Mutating a minibinder against a Parabacteroides RelE/ParE family toxin

The target is a type II toxin-antitoxin system RelE/ParE family toxin from unclassified Parabacteroides, possibly a single domain of it: MEERRIIWLPRAIEDVEEHCAFLAEVNEKRAEELFNLFFSVTDILISHPYIGAKESFLLDFSACYRYLVVWNNYKIIYEVTKEVIFIHTVWDCRKNPLEITVL

The starting minibinder was: DLEEELEEIMRAALRRVARFLREKSDSGDDGVVEVAEFFHDQVRELKRRLRELGADDVTTLRILLQFIREFLEAFNEFRRR

A model of the two together, with the target as the first chain:
Amino acid sequence: MEERRIIWLPRAIEDVEEHCAFLAEVNEKRAEELFNLFFSVTDILISHPYIGAKESFLLDFSACYRYLVVWNNYKIIYEVTKEVIFIHTVWDCRKNPLEITVL
Amino acid sequence: DLEEELEEIMRAALRRVARFLREKSDSGDDGVVEVAEFFHDQVRELKRRLRELGADDVTTLRILLQFIREFLEAFNEFRRR
């Protein structure tokens, strides 16, 4: 029963690639650190699945959505089930692309 | 030549992904969760193999991001069926 596995859903994989590729354009070493950190932080969930804070904006469907924060601005949204921990999305809370593109 | 060997390891992983996706398509199984699980295992294994061959951190990242990019393209095509 301690066989929970972490499954990165495709949306989360795409988010990780986008965040790391964007950062790599300005700092490849920092991008590598971020990439590794996403996986190391989520691996902690195998042993501590409820360590993340509850995600209140998603309570209308699921009581199990939680999040971890990386570097104070990447929010990893995950869901705990009996056998699997799903990584759903990785948000960059600092990014405001609509305002950047207006400039 | 180290670069060629590292690239070949990535290409071998992509071939395993393509085979896995074809098997899921042939069975008619939705399989999104199993595909994601298989992909995550491949990323972890690819990272390990690159580090064993002495790839530095930046080279490892470049190859992993390329692998992810190509996986996503293959996965999107799998879903269209």
């Amino acid at each position: 029963m301690e066989e929970r596995r972490i499954i990165w859903l495709p949306r989360a994989i795409e988010d990780v690639e986008e965040h790391c590729a964007f950062l790599a354009e300005v700092n490849e070493k920092r991008a590598e650190e971020l990439f590794n950190l996403f996986f190391s932080v989520t691996d902690i969930l195998i042993s501590h699945p409820y360590i993340g804070a509850k995600e209140s904006f998603l309570l209308d469907f699921s009581a199990c959505y939680r999040y971890l924060v990386v570097w104070n601005n990447y929010k990893i949204i995950y869901e705990v089930t009996k056998e699997v921990i799903f990584i759903h999305t990785v948000w960059d809370c600092r990014k405001n692309p609509l305002e950047i593109t207006v400039l | 030549d180290l670069e060629e060997e590292l690239e070949e390891i990535m290409r071998a992983a992509l071939r395993r992904v393509a085979r896995f996706l074809r098997e899921k398509s042939d069975s008619g199984d939705d399989g999104v969760v199993e595909v994601a699980e298989f992909f995550h295992d491949q990323v972890r294994e690819l990272k390990r193999r690159l580090r064993e061959l002495g790839a530095d951190d930046v080279t490892t990242l470049r190859i992993l991001l390329q692998f992810i990019r190509e996986f996503l393209e293959a996965f999107n095509e799998f879903r269209r069926r």

All structures and outcomes here are computed predictions, with no laboratory measurement behind them.

The first step was p.Ala36Val/p.Asp57Ser/p.Leu64Glu/p.Arg69Phe. In the binder, Ala36 grazed target residues Ile7 to Pro10, Asp57 lay against the target's like-charged Glu32, Leu64 packed on its Phe35, and Arg69 formed a salt bridge with its Glu17. The set was expected to reduce affinity greatly, and the start remained the working design. The variant could not be placed reliably. A carboxylate beside an aromatic ring may have been costly, but no single mutation could be blamed.

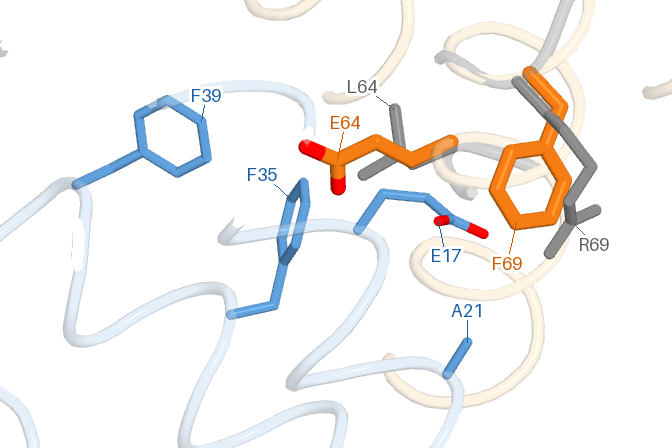
Binder mutations p.Arg69Phe/p.Leu64Glu, laid onto the earlier design's pose, with old side chains gray, new ones orange and target Glu17, Ala21, Phe35 and Phe39 blue. Each close-up shows one of several predicted models, with close polar atoms joined by dashes; only those that persist from model to model count as bonds in the text.

Next, p.Lys47Ser replaced a lysine that hydrogen-bonded to target Asn36. Predicted affinity fell, and the mutation was dropped. Serine made no lasting contact, probably being too short to reach.

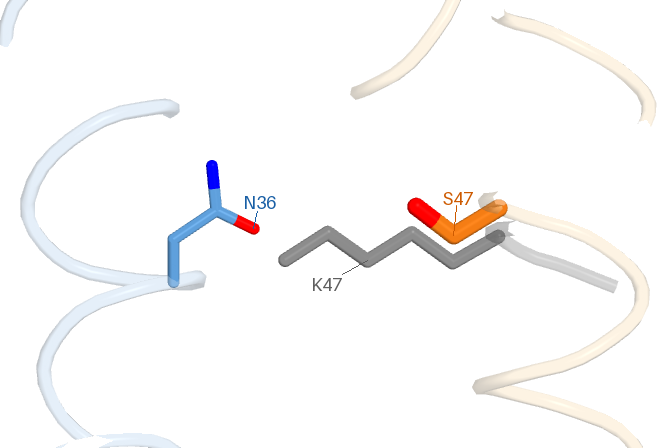
Mutation p.Lys47Ser with target Asn36.

The mutation p.Val33Phe enlarged a side chain resting on target Phe86. It was expected to weaken binding sharply and was not kept. The ring reached target Ile7 and Leu9 as well, and binder Val43 gained contacts, but binder Glu37 left target Ile7 and binder Arg62 lost its salt bridge to target Glu28. The added bulk may have shifted the whole binder.

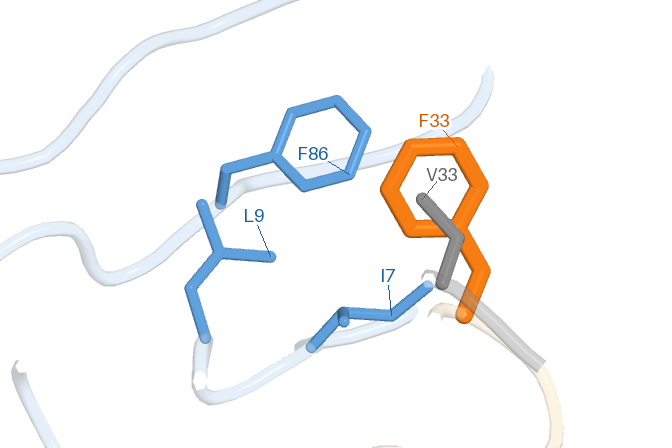
Mutation p.Val33Phe with target Ile7, Leu9 and Phe86.

With p.Ala36Pro, the alanine skimming target Ile7 to Pro10 was changed alone. A large loss of affinity was predicted, so alanine stayed. No dependable complex emerged. Proline cannot donate a backbone hydrogen bond and may have distorted the binder's second helix.

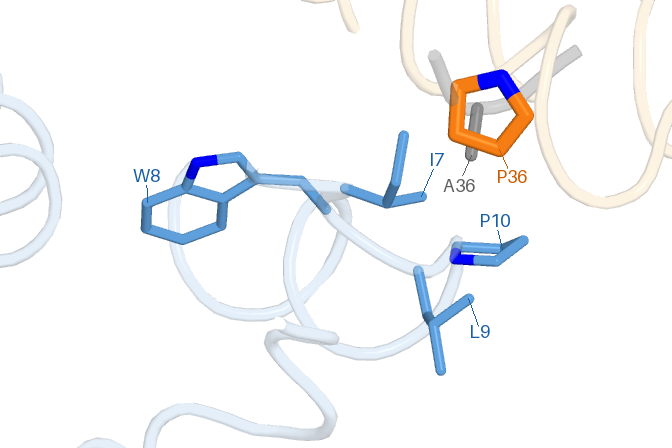
Mutation p.Ala36Pro with target Ile7, Trp8, Leu9 and Pro10.

The step p.His40Trp/p.Arg62Asn/p.Ile68Val/p.Leu72His altered the binder's partners for target Trp8, for Glu28, for Glu17 and Phe35, and for Glu14, respectively. It too was expected to reduce affinity greatly and was discarded. The binding mode became uncertain. Crowding, a lost salt bridge and poorer nonpolar packing were all possible causes.

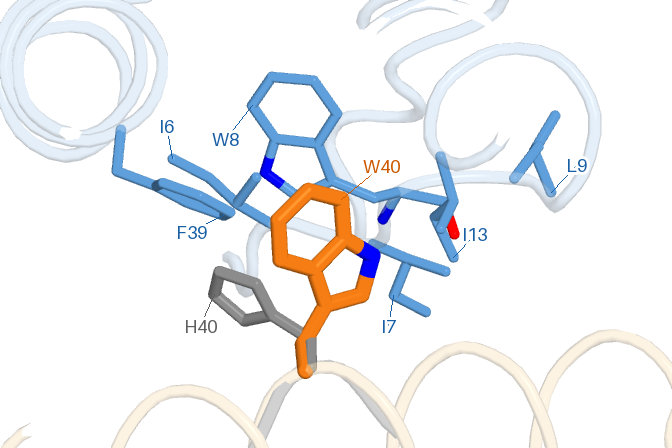
Mutation p.His40Trp, laid onto the earlier design's pose, with target Ile6 to Leu9, Ile13 and Phe39.

In p.Glu37Ser, the outgoing glutamate had paired with target Arg5 and packed on target Ile7. Expected affinity hardly moved, and the working design stood. Serine hydrogen-bonded to the same arginine, suggesting that a neutral polar group could serve here.

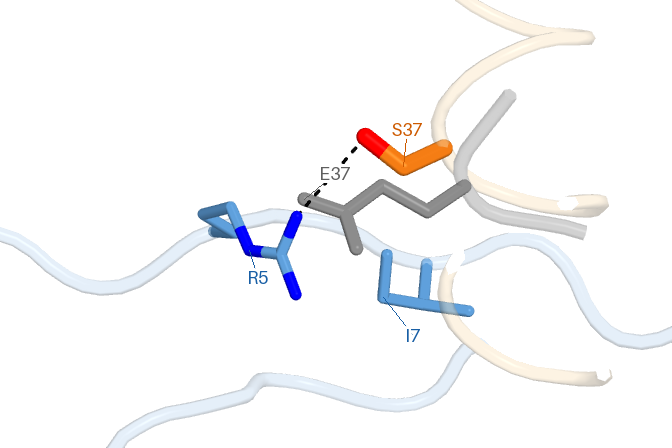
Mutation p.Glu37Ser with target Arg5 and Ile7.

Then p.Leu61Tyr changed a third-helix leucine that sat against target Ala31, Glu32 and Phe35. The prediction was a steep drop in affinity, and tyrosine was rejected. With no trustworthy placement, the cause was open, though its hydroxyl may have lacked room or a hydrogen-bonding partner.

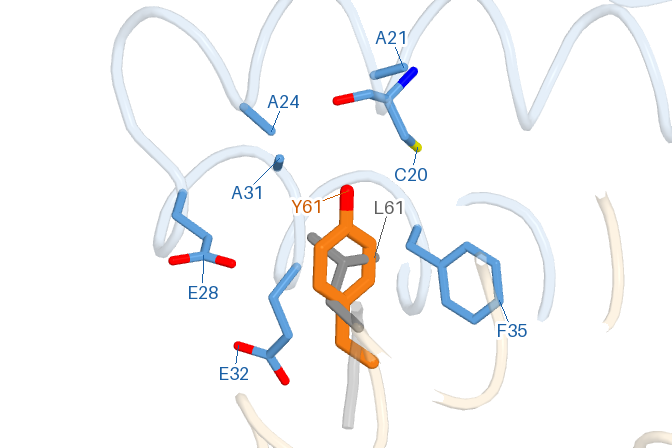
Mutation p.Leu61Tyr with target residues including Ala31, Glu32 and Phe35.

The mutation p.Arg69Lys swapped one positive side chain for another at the salt bridge to target Glu17. It was expected to leave affinity about the same, and arginine was retained. Lysine only brushed the glutamate, so a close ion pair seemed dispensable, at least while the charge remained.

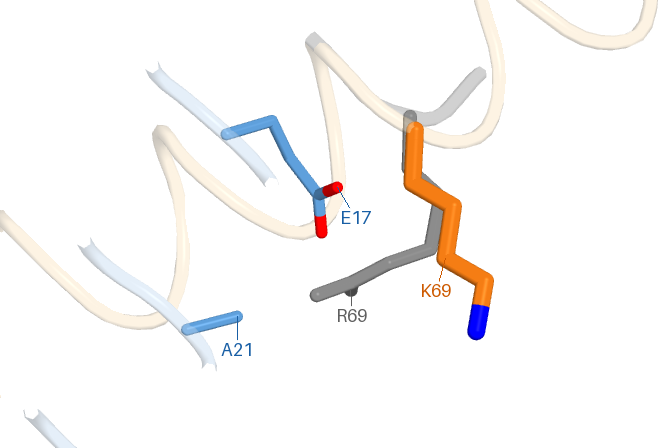
Mutation p.Arg69Lys with target Glu17 and Ala21.

The step p.Leu61Phe returned to the leucine on target Ala31, Glu32 and Phe35. It was expected to enhance affinity and became the working design. Phenylalanine kept those neighbors and added target Cys20 and Glu28, although the binder lost Lys47's hydrogen bond and one packing contact each from Asp57 and Leu65. The ring probably filled this largely nonpolar site better than leucine. Tyrosine differs only by a hydroxyl, which pointed to that group as its problem.

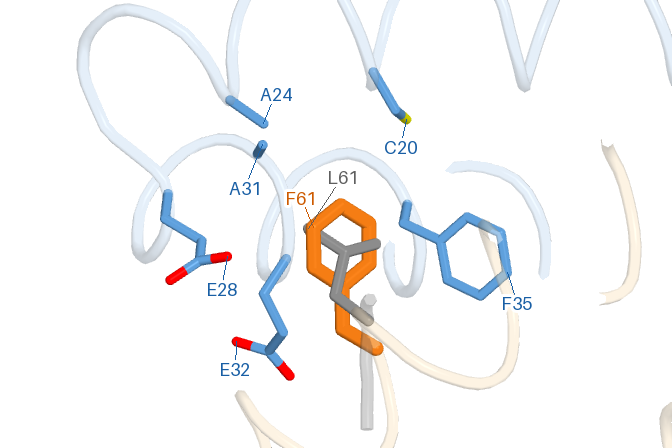
Mutation p.Leu61Phe with target Cys20, Ala24, Glu28, Ala31, Glu32 and Phe35.

Next came p.Glu37Gln/p.Lys47Pro/p.Arg62Gln/p.Leu64Ala. Binder Glu37 and Arg62 held salt bridges to target Arg5 and Glu28, Lys47 now just grazed target Asn36, and Leu64 lay on target Phe35. Together the mutations were expected to reduce affinity and were set aside. Gln37 still touched target Ile7, Gln62 hydrogen-bonded to target Glu28, Ala64 stayed on the phenylalanine, and Pro47 made no stable contact. Both salt bridges were gone, though binder Arg44 gained one with target Asp43. The proline within a helix was another suspect.

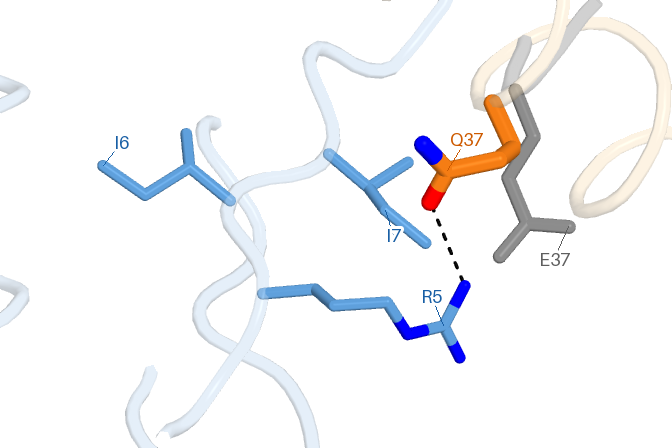
Mutation p.Glu37Gln with target Arg5, Ile6 and Ile7.

The mutation p.Val58Ile lengthened a side chain touching target Glu28. No real change in affinity was expected, so valine remained. Isoleucine also met target Lys29 and Glu32, but leaning on these charged residues apparently earned little.

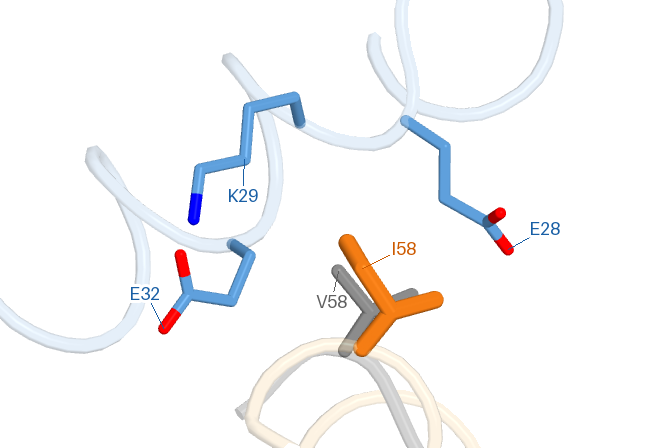
Mutation p.Val58Ile with target Glu28, Lys29 and Glu32.

In p.Asp57Asn/p.Arg62Gln/p.Ile68Val/p.Arg69Val, the old aspartate lay near target Glu32, the arginines paired with target Glu28 and Glu17, and the isoleucine packed on target Glu17 and Phe35. Predicted affinity dropped heavily, and none was adopted. No convincing arrangement was found. Removing both arginines from an acidic surface may have hurt, as may adding two valines, which suit helices poorly.

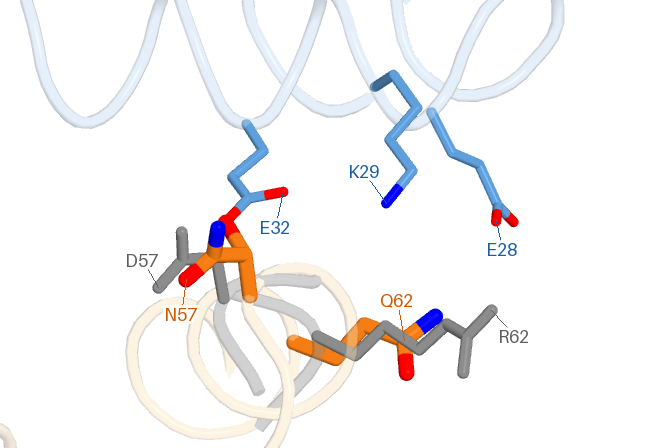
Mutations p.Asp57Asn/p.Arg62Gln with target Glu28, Lys29 and Glu32.

The step p.Leu64Val shortened a residue resting on target Phe35. Its expected effect on affinity was negligible, and leucine was kept. Valine preserved that contact, while binder Arg69 lost its salt bridge to target Glu17. A smaller nonpolar group seemed sufficient here.

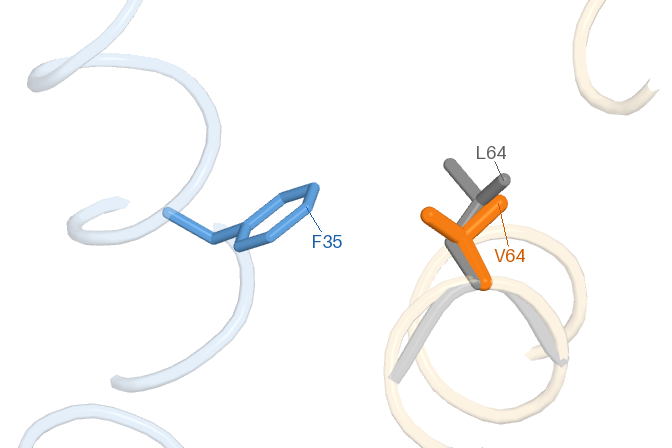
Mutation p.Leu64Val with target Phe35.

With p.Leu72Asp, a charge replaced a leucine packed on target Ile13 and Glu14. This was expected to reduce affinity severely and went no further. The complex could not be modelled with confidence. Aspartate plausibly gave up nonpolar packing while being repelled by target Glu14 and Glu17.

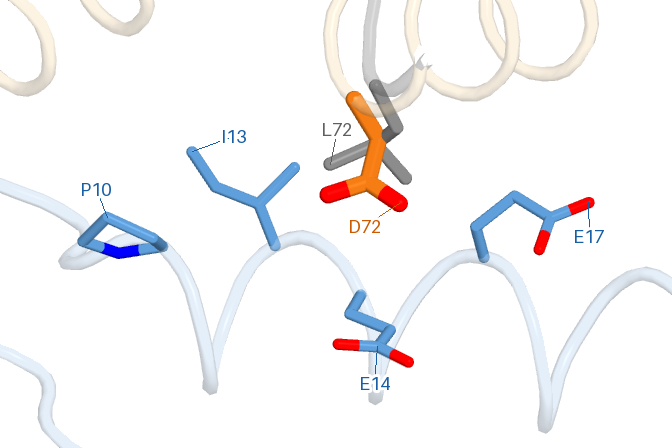
Mutation p.Leu72Asp with target Pro10, Ile13, Glu14 and Glu17.

The mutation p.Thr59Ser fell on a residue with no persistent target contact. Affinity was predicted to be essentially unchanged, and threonine stayed. Serine did not engage the target either, which likely explained the indifference.

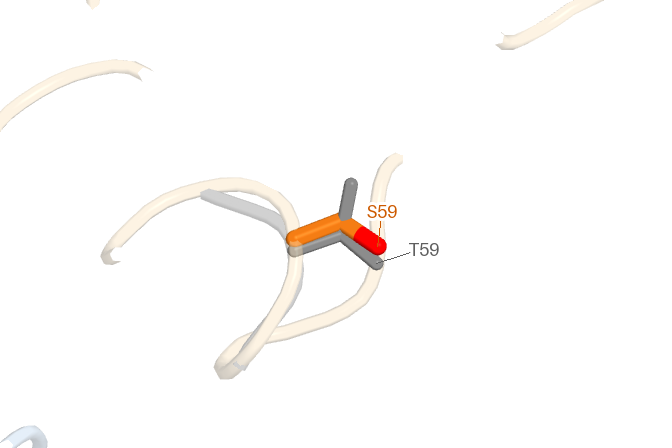
Mutation p.Thr59Ser, with no target residue close enough to draw.

Then p.Asp57Pro removed the negative charge near target Glu32. Weaker binding was expected, and the mutation was declined. Proline scarcely touched the glutamate. The contacts did not explain the loss, since relieving repulsion should help, but proline's rigid backbone may have been a poor fit.

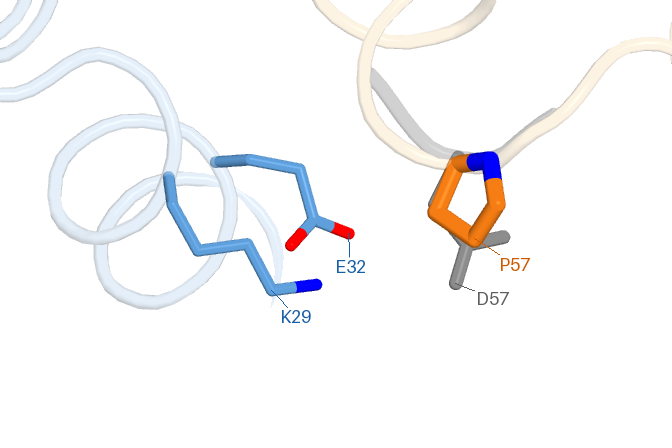
Mutation p.Asp57Pro with target Lys29 and Glu32.

The step p.Val43Phe enlarged a second-helix residue that had no regular contact with the target. It was expected to enhance affinity and joined the working design. The ring packed on target Phe35 and Phe39, and binder Ile68 gained contact with target Ile13. Phenylalanine probably bridged a gap to this aromatic patch that valine had left open.

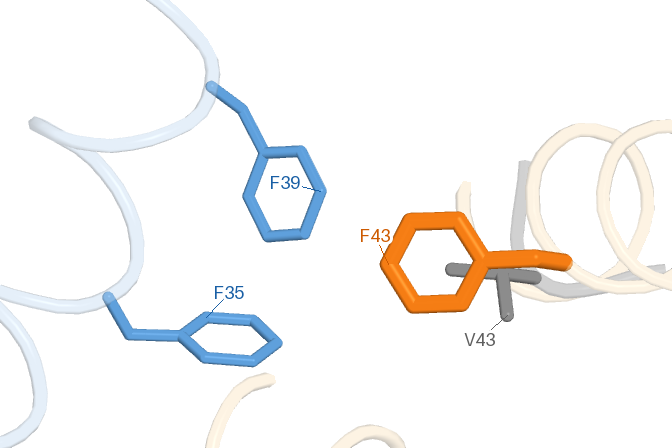
Mutation p.Val43Phe with target Phe35 and Phe39.

In p.Asp29Tyr/p.Asp57Gly/p.Val58Ile/p.Ile68Leu, binder Asp29 had been in a loop without steady target contact, Asp57 near target Glu32, Val58 on target Glu28, and Ile68 on target Ile13, Glu17 and Phe35. The combination was expected to enhance affinity and was carried forward. Tyr29 remained uninvolved, Gly57 removed a like charge, and Ile58 again reached target Lys29 and Glu32. Leu68 added target Val16, and binder Phe71 gained target Ile13. Less repulsion and fuller packing may both have helped, but the credit could not be divided, and isoleucine at 58 had earlier been neutral alone.

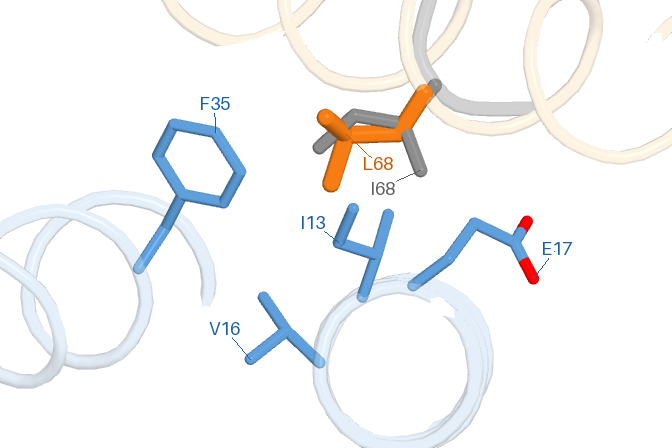
Mutation p.Ile68Leu with target Ile13, Val16, Glu17 and Phe35.

This was the best design overall, with a confidently modelled interface and a much higher expected affinity than the start: DLEEELEEIMRAALRRVARFLREKSDSGYDGVVEVAEFFHDQFRELKRRLRELGADGITTFRILLQFLREFLEAFNEFRRR

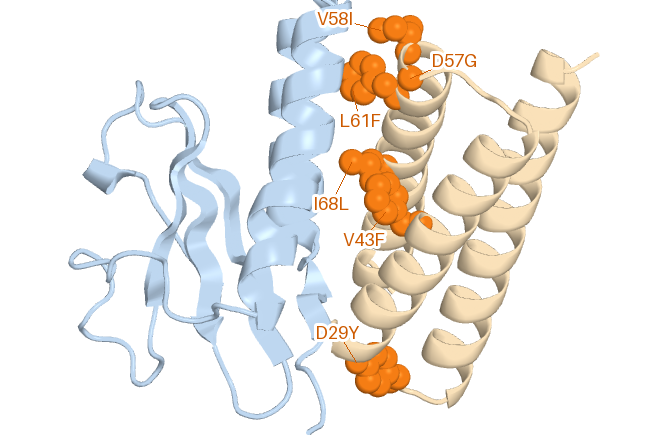
The final complex, with the target pale blue, the binder pale orange and side chains that differ from the start as orange spheres.

The predictions favored nonpolar coverage of the target's helical face around Ile13, Val16, Cys20, Ala31, Phe35 and Phe39. Phenylalanines at binder positions 43 and 61 each gave a predicted gain on their own. Binder leucines 64, 65, 68 and 72 and phenylalanines 39, 71 and 75 completed that cover, extending it to target Pro10. Binder Arg62 and Arg69 complemented target Glu28 and Glu17, though lysine served at 69, as did serine at 37 and valine at 64.

The predictions disfavored a bulky ring at binder position 33, where valine met target Phe86, along with tyrosine at 61, aspartate at 72 and proline at 36 or 57. Serine at 47 also fared worse in the starting design, and every combination that removed Arg62 or Arg69 lost predicted affinity, though other mutations always came with it. Overall, they favored hydrophobic side chains sized to the available space on undistorted helices, with positive charge facing the target's glutamates.